# Side-chain swaps in a minibinder against alkylmercury lyase

The target is alkylmercury lyase.

Target sequence: MEITIQSFDGCPNRDLLEQRLAQALNSCGGDVTIAHHSVETPEDAARVGFRGSPTVLIDGVDPFAEGHAFVGLACRVYRTADGPSGSPSVAQLRAAIKDATTGQGEGSAL

Starting binder sequence: SEEAKRLARIKALNYFGSQVMNSIMPILSEEELDEVRRLTNELIIKGADVDEVVKALKELLDNEEAIKKVEALRAEGKKLFEEYLAKQ

Structure prediction before any mutation:
């Protein structure tokens, strides 16, 4: 499993995401690689479809993408059980990791 | 160089925009926050400064508490913006 964190430099919520992700992965039994990609300009944001800082991708898929797709340089807002946050909750991250792990059966071969 | 100055402006505004969003996130609706994100992105593309961003956000927002929070961040935002440009 590869997890990519997309962010712009100086985003305070990148650290929050990293802390929550580390806690969520503490219950993960598999091998996980974490990569960081900086998105610093509007051109880079357009090129990669950046939904705001920070974004987490699991095996290249954004598990928190909604039908209303913003693309650009902005702070991303996540809906959590405790209200709006700059990062998914630990519970949301655990659920997304579990879904990616269980969804990797025969149906994910393309 | 002019590209280095452009990148410094963008970096300073990304930081400033993050501070604004974190401050107003608890008190605005999702729709209002989406409008703030879209406006901030537009202003970054146009090459705005902190004063222009604050002016535009105060015109966008109807929430007095959010307007006060945005205004409270202006001075530090301007200081950082100037510091980022001075390094170029």
């Amino acid at each position: 499993m590869e997890i990519t964190i997309q962010s712009f430099d100086g985003c305070p919520n990148r650290d929050l995401l990293e802390q929550r992700l580390a806690q969520a992965l503490n219950s993960c039994g598999g091998d996980v690689t974490i990569a960081h990609h900086s998105v610093e300009t509007p051109e880079d944001a357009a090129r990669v479809g950046f939904r705001g800082s920070p974004t987490v991708l699991i095996d290249g898929v954004d598990p928190f993408a909604e039908g209303h797709a913003f693309v650009g340089l902005a702070c991303r807002v996540y809906r959590t059980a405790d209200g709006p946050s700059g990062s998914p909750s630990v519970a949301q991250l655990r659920a997304a990791i579990k879904d990616a792990t269980t969804g990797q059966g025969e149906g994910s071969a393309l | 160089s002019e590209e280095a100055k452009r990148l410094a402006r963008i970096k300073a505004l990304n930081y400033f925009g993050s501070q604004v969003m974190n401050s107003i996130m608890p008190i605005l609706s999702e729709e209002e926050l989406d409008e703030v994100r879209r406006l901030t992105n537009e202003l970054i593309i146009k090459g705005a400064d902190v004063d222009e961003v604050v002016k535009a956000l105060k015109e966008l927002l109807d929430n007095e508490e959010a307007i006060k929070k945005v205004e409270a961040l202006r001075a530090e935002g301007k200081k950082l913006f100037e510091e980022y440009l001075a390094k170029q």

All structures and changes in binding described here are computed predictions, not measurements.

## Phenylalanine in place of Tyr15, alanine in place of Leu33

Binder Tyr15 grazes target Gly10, and binder Leu33 rests against target Val77. How would these swaps change engagement with the target?

Result: Predicted engagement weakens, so the starting design remains the incumbent. Phe15 still grazes Gly10, but Ala33 has no lasting contact. Lost hydrophobic packing on Val77 is the likelier cause, though the swaps are not tested separately.

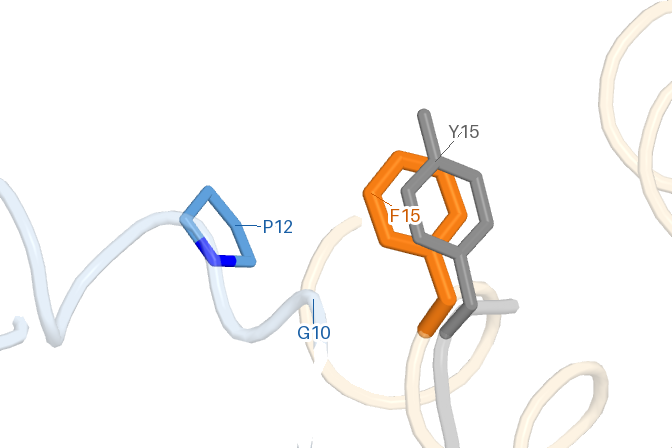
Phenylalanine (orange) in place of Tyr15 (gray), with target Gly10 and Pro12 (blue). Here and below, any dashes link polar atoms that lie close in one sampled model; only those that persist from model to model count as bonds in the text.

## Phenylalanine in place of Glu30, glutamine in place of Asp34

On the binder's second helix, Glu30 forms a salt bridge with target Arg79, and Asp34 brushes target His68. Does replacing both acids sacrifice binding strength?

Result: No, predicted strength improves, and this design becomes the incumbent. Phe30 lies across target Val77, Tyr78 and Arg79, while Gln34 only brushes Val77. Binder Glu31 takes over the salt bridge, so the design plausibly gains a broad packing surface while keeping a charge pair.

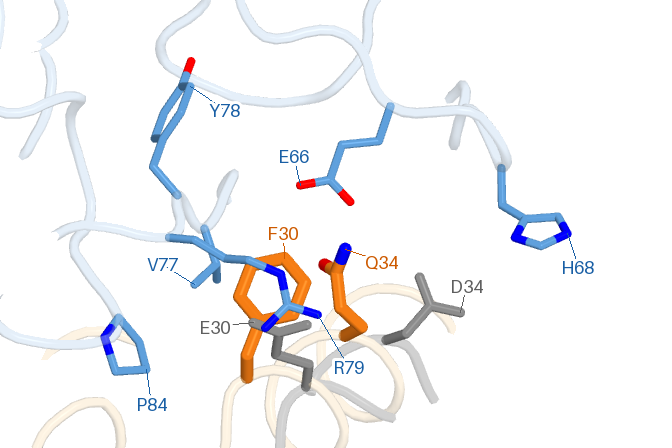
Phenylalanine in place of Glu30 and glutamine in place of Asp34, with target His68, Val77, Tyr78 and Arg79.

## Methionine in place of Phe30, lysine in place of Ile67

Binder Phe30 covers target Val77, Tyr78 and Arg79, whereas Ile67, on the binder's fourth helix, makes no lasting contact. Do these swaps do anything to binding at all?

Result: Not really; predicted binding is about the same, and the incumbent stays. Met30 keeps all three partners and adds target Pro84, while Lys67 remains uninvolved. A long, flexible hydrophobic chain can apparently stand in for the ring.

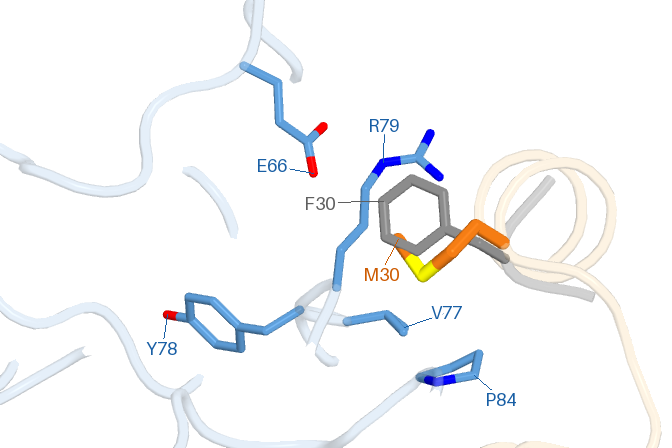
Methionine in place of Phe30, with target Val77, Tyr78, Arg79 and Pro84.

## Asparagine in place of Lys11, methionine in place of Phe30

Lys11, on the binder's first helix, just reaches target Glu40, and binder Phe30 spans target Val77 through Arg79. Does this variant bind less or more avidly than the incumbent?

Result: Less avidly, as modelled, so neither swap is kept. Asn11 skims target Asp9 and Glu40, and Met30 packs as in the previous design. Because methionine is tolerated there, suspicion falls on losing the lysine, whose positive charge may suit these acidic neighbours.

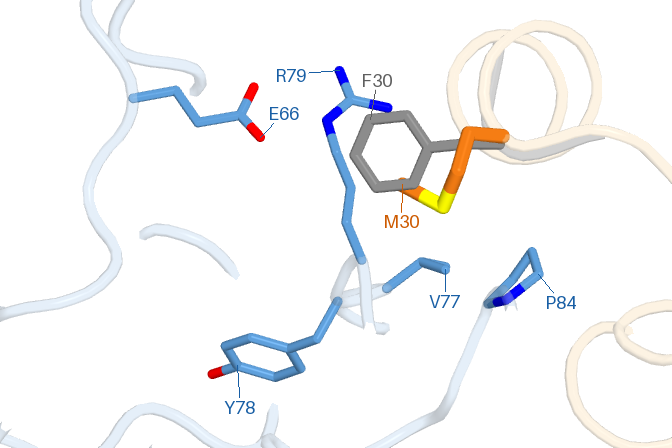
Methionine in place of Phe30, alongside target Val77, Tyr78, Arg79 and Pro84.

## Glutamate in place of Tyr15, tryptophan in place of Arg37

Binder Tyr15 grazes target Gly10. Arg37, on the binder's second helix, hydrogen-bonds to the backbone of target Arg51 and Cys75 and leans on Phe70. Is this variant likely to gain or lose affinity?

Result: Likely neither; predicted affinity holds, as does the incumbent. Glu15 skims target Phe8. Trp37 meets target Phe70, Val71, Gly72 and Ala74 and hydrogen-bonds to the Ala74 backbone, which may offset the loss of arginine's bonds.

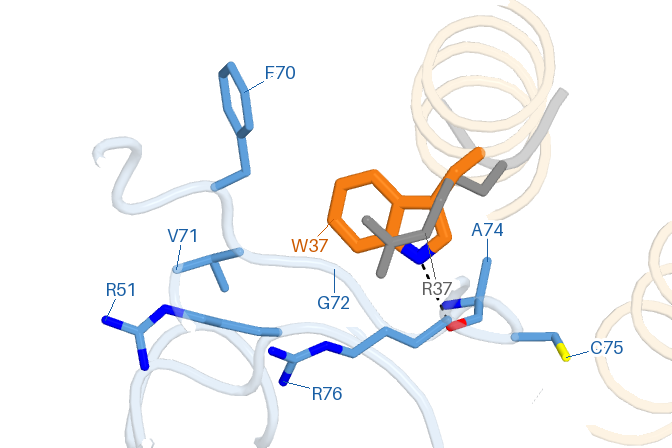
Tryptophan in place of Arg37, with target Phe70, Val71, Gly72 and Ala74.

## Isoleucine in place of Asn22, tryptophan in place of Leu28

Asn22, on the binder's first helix, hydrogen-bonds to target Asn13, and Leu28, in the following loop, lightly touches target Pro84. What's the verdict on this pair?

Result: Unfavourable, with weaker predicted binding, and both swaps are dropped. Ile22 rests on target Pro12 but cannot make the hydrogen bond, and Trp28 gains no real contact for its bulk. Losing the Asn13 bond may contribute.

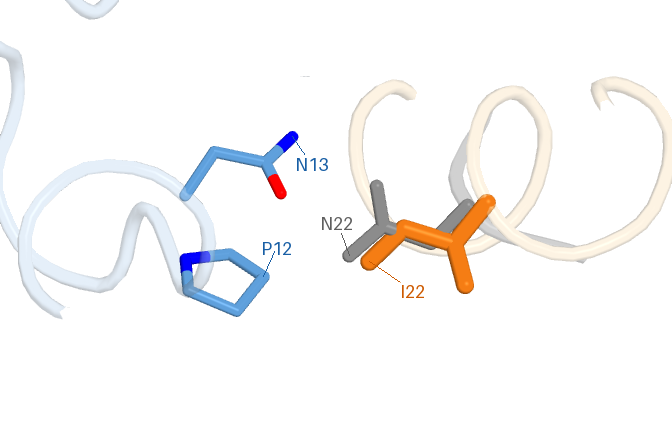
Isoleucine in place of Asn22, with target Pro12 and Asn13.

## Serine in place of Leu7, methionine in place of Asn14

On the binder's first helix, Leu7 brushes target Thr41, and Asn14 sits against target Phe8 and Leu73. Do these swaps affect binding at all?

Result: Not really; the prediction is about neutral, and the incumbent stays. Ser7 has no stable contact, while Met14 keeps both partners and adds target Ala74. Position 14 seems to accept either a polar or a hydrophobic side chain.

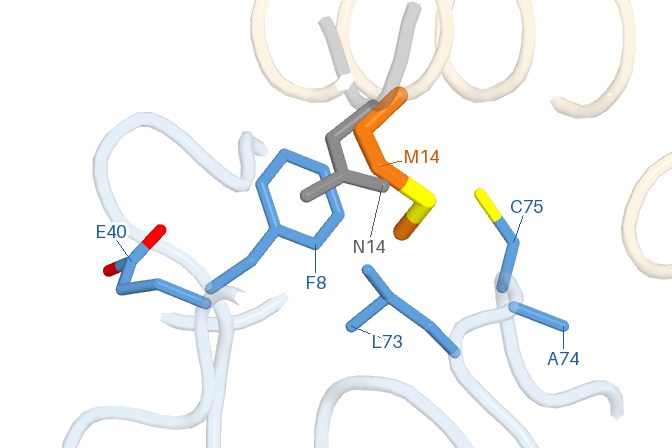
Methionine in place of Asn14, with target Phe8, Leu73 and Ala74.

## Threonine in place of Met25, methionine in place of Leu33

Binder Met25 lies along a target loop at Pro84, Ser85 and Gly86, and binder Leu33 contacts target Val77 and Pro84. Do these swaps sacrifice binding strength?

Result: Yes, a great deal of predicted strength is lost, and the incumbent stands. Thr25 keeps only Pro84, and Met33 only Val77. Threonine is probably too short to follow the loop, although both swaps thin the packing here.

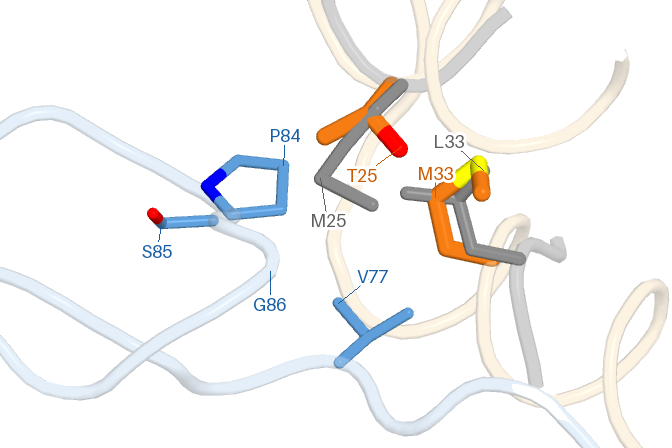
Threonine in place of Met25 and methionine in place of Leu33, with target Val77, Pro84, Ser85 and Gly86.

## Glutamate in place of Asn22, isoleucine in place of Leu33

Binder Asn22 hydrogen-bonds to target Asn13, while binder Leu33 sits against target Val77 and Pro84. How would the two swaps change engagement?

Result: Modelled engagement weakens, so neither is carried forward. Glu22 keeps the hydrogen bond and adds target Pro12, and Ile33 keeps both partners. Binder Met21 loses Val77, but it also does so in the neutral design carrying Met14, so the contacts do not explain the decline.

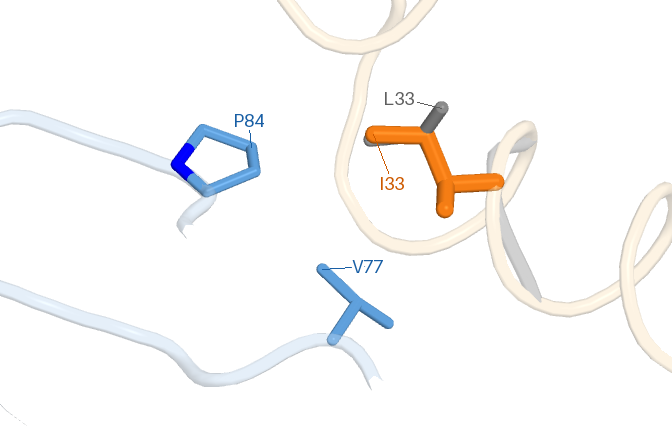
Isoleucine in place of Leu33, with target Val77 and Pro84.

## Tryptophan in place of Phe30, methionine in place of Arg37

Binder Phe30 covers target Val77 through Arg79, and binder Arg37 touches target Phe70 and bonds to the Arg51 and Cys75 backbone. Does this variant bind less or more avidly?

Result: About equally avidly in the prediction, leaving the incumbent in place. Trp30 shifts to target Glu66 and Arg79, and binder Glu31 loses its salt bridge. Met37 settles against target Phe70, Ala74 and Arg76. Gains and losses may cancel.

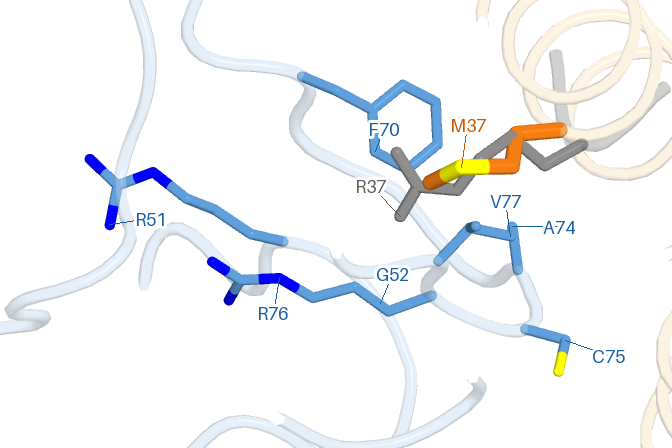
Methionine in place of Arg37, with target Arg51, Phe70, Ala74, Cys75 and Arg76.

## Glutamine in place of Glu31, phenylalanine in place of Leu33

Binder Glu31 pairs with target Arg79, and binder Leu33 contacts target Val77 and Pro84. Is affinity likely to rise or fall with these swaps?

Result: It is predicted to fall, and the incumbent remains. Uncharged Gln31 loses the salt bridge, and Phe33 keeps Val77 but not Pro84. Either the missing charge pair or a poorly fitting ring could be responsible.

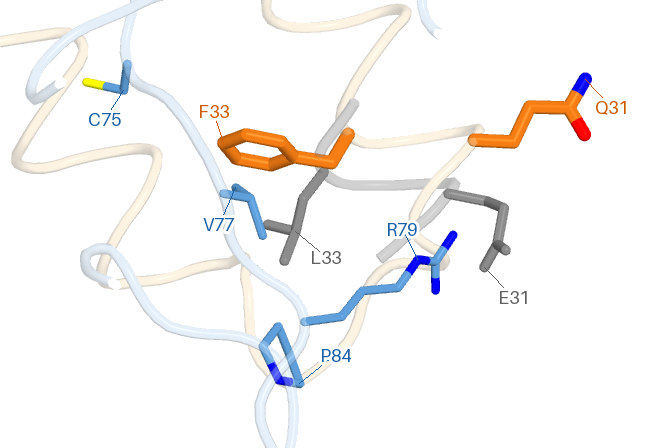
Phenylalanine in place of Leu33 and glutamine in place of Glu31, with target Val77, Arg79 and Pro84.

## Leucine in place of both Phe30 and Arg37

Binder Phe30 spans target Val77 through Arg79, while binder Arg37 engages target Arg51, Phe70 and Cys75. What's the verdict on two leucines?

Result: Very unfavourable, with much weaker predicted binding, and neither is kept. Leu30 misses target Tyr78, and Leu37 contacts only Cys75. Methionine is tolerated at each position in other designs, which suggests that leucine lacks the reach or shape for one or both sites.

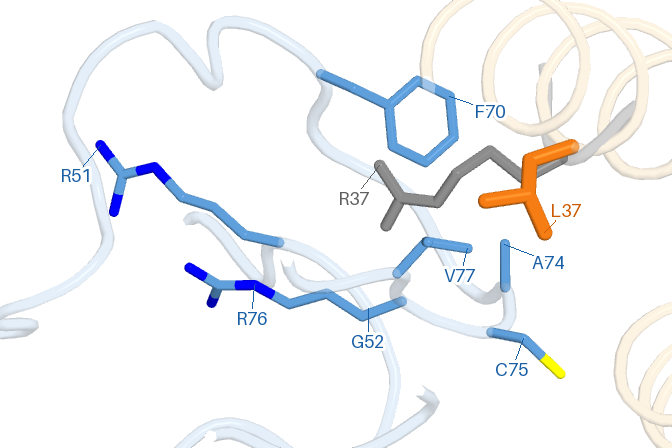
Leucine in place of Arg37, with target Arg51, Phe70 and Cys75.

## Serine in place of Asn41, alanine in place of Lys87

Binder Asn41 touches target Phe70 and Gly72 and hydrogen-bonds to the Leu73 backbone. Lys87, on the binder's fourth helix, has no regular target partner. How would shortening both change engagement?

Result: Predicted engagement strengthens, and both swaps enter the incumbent. Ser41 keeps Phe70 and the hydrogen bond, while Ala87 stays out of contact. No new contact explains the gain, though a smaller residue may fit more easily against this target loop.

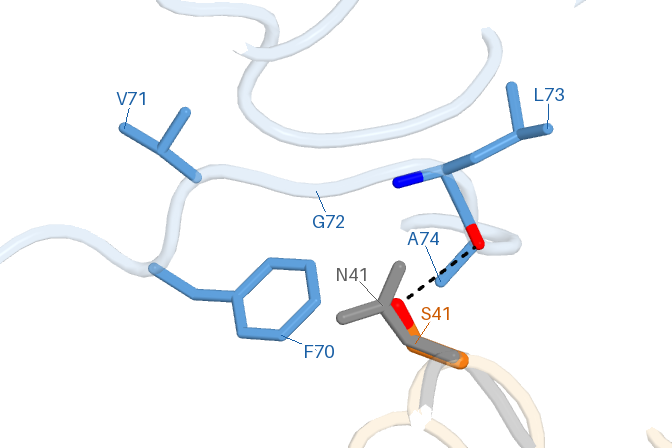
Serine in place of Asn41, with target Phe70, Gly72 and Leu73.

## Leucine in place of Ile10, arginine in place of Met25

On the binder's first helix, Ile10 skims target Glu40, Pro42 and Leu73, and Met25 follows target Pro84 through Gly86. Do these swaps cost binding strength?

Result: Yes, predicted strength drops sharply, and the incumbent stays. Leu10 packs against target Thr41 and Pro42, but Arg25 loses Gly86, and binder Asn14 and Met21 lose target Leu73 and Val77, respectively. A charge where methionine packed is a plausible cause, though Leu10 may share the blame.

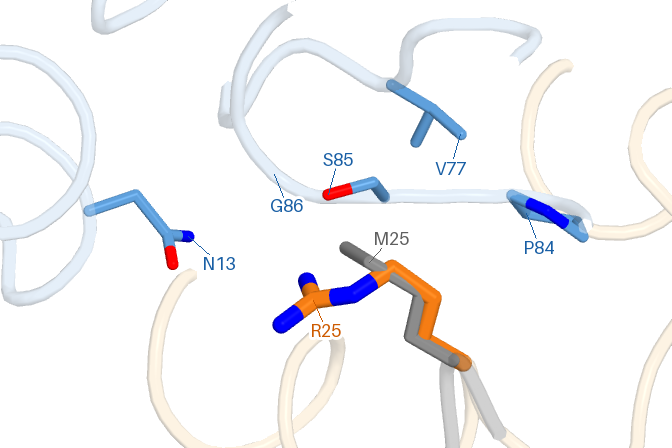
Arginine in place of Met25, with target Pro84, Ser85 and Gly86.

## Leucine in place of Phe16, phenylalanine in place of Arg37

Binder Phe16 makes no lasting target contact, while binder Arg37 leans on target Phe70 and bonds to the Arg51 and Cys75 backbone. Do these swaps do anything to binding?

Result: Yes, they strengthen predicted binding, and this design becomes the incumbent. Phe37 nestles among target Arg51, Gly52, His68, Phe70, Gly72, Ala74, Cys75 and Arg76, and binder Gln34 gains a hydrogen bond to the target Gly67 backbone. Leu16 remains out of contact, so burial of the nonpolar ring is the likelier explanation.

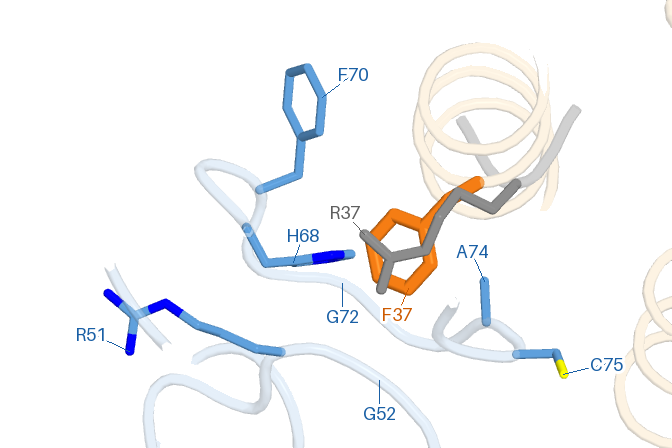
Phenylalanine in place of Arg37, with target Arg51, Gly52, His68, Phe70, Gly72, Ala74 and Cys75.

## Methionine in place of Ile10, tyrosine in place of Phe37

Binder Ile10 now rests on target Pro42, and binder Phe37 sits between the target loops bearing Arg51 and Phe70. Does this variant bind less or more avidly than the incumbent?

Result: Far less avidly, by prediction, so both swaps are dropped. Met10 adds target Thr41. Tyr37 hydrogen-bonds to the backbone of target Arg51, Gly52 and Phe70 but loses packing against His68, Phe70 and Gly72. Accommodating the hydroxyl may unseat the ring, although Met10's part is not isolated.

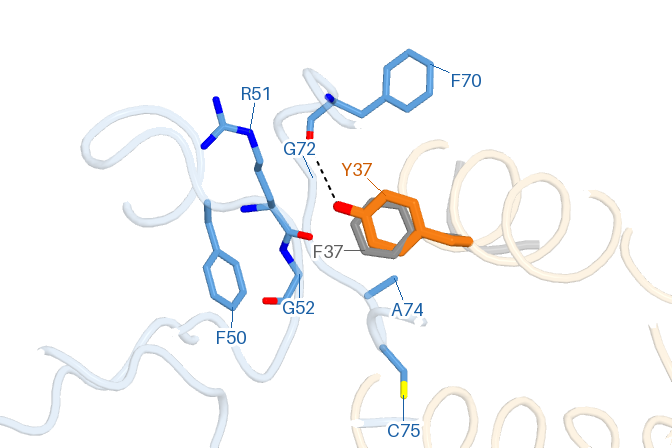
Tyrosine in place of Phe37, with target Arg51, Gly52, Phe70 and Gly72.

## Threonine in place of Met25, leucine in place of Ser41

Binder Met25 now contacts target Val77 as well as Pro84 through Gly86, and binder Ser41 sits against target Gly72. Is this variant likely to gain or lose affinity?

Result: It is expected to lose a great deal, and the incumbent stands. Thr25 keeps only Pro84. Leu41 still meets Gly72, but binder Phe37 loses that contact. Both designs carrying Thr25 fall steeply, which implicates the short side chain, and crowding by leucine may add to the loss.

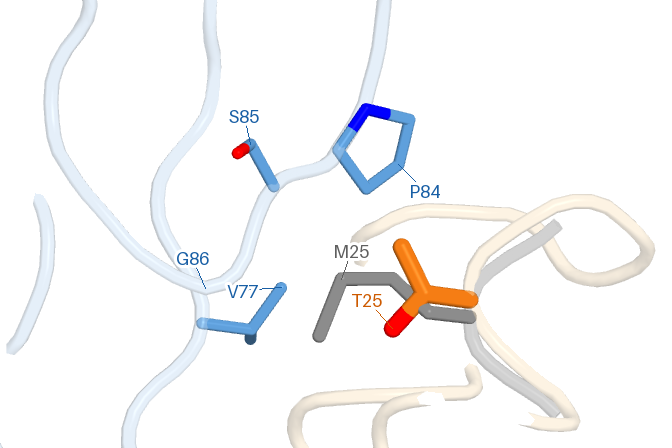
Threonine in place of Met25, with target Val77, Pro84, Ser85 and Gly86.

## What this target wants from a binder

The best design carries Leu16, Phe30, Gln34, Phe37, Ser41 and Ala87. It is predicted to bind far better than the starting design, with a confidently modelled interface.

Final binder sequence: SEEAKRLARIKALNYLGSQVMNSIMPILSFEELQEVFRLTSELIIKGADVDEVVKALKELLDNEEAIKKVEALRAEGKKLFEEYLAAQ

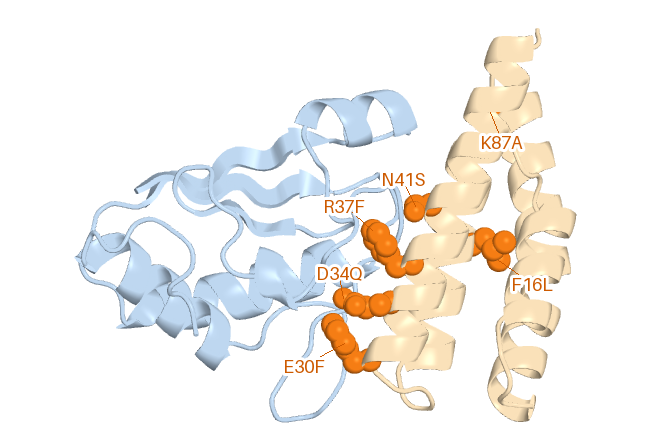
The final complex, with the target pale blue, the binder pale orange and the side chains that differ from the start as orange spheres.

The predictions favor well-fitted hydrophobic packing against the target's loops, though paired swaps leave individual credit uncertain. On the binder's second helix, they favor phenylalanine at 37, between the target's Arg51 and Phe70 loops, and phenylalanine or methionine at 30, over target Val77 through Arg79. Around these, they favor glutamate at 31 for target Arg79, leucine at 33 for target Val77 and Pro84, and a small serine at 41. On the first helix, they favor keeping the long, uncharged Met25 along target Pro84 through Gly86, Asn22 bonded to target Asn13, and probably the positive Lys11.

The binder swaps to avoid most are those in the steepest predicted losses: threonine or arginine at 25, tyrosine at 37, leucine at 30 and 37 together, and possibly bulk at 41. Every design that replaces Leu33 or Ile10 also fares worse, so the predictions favor leaving both in place.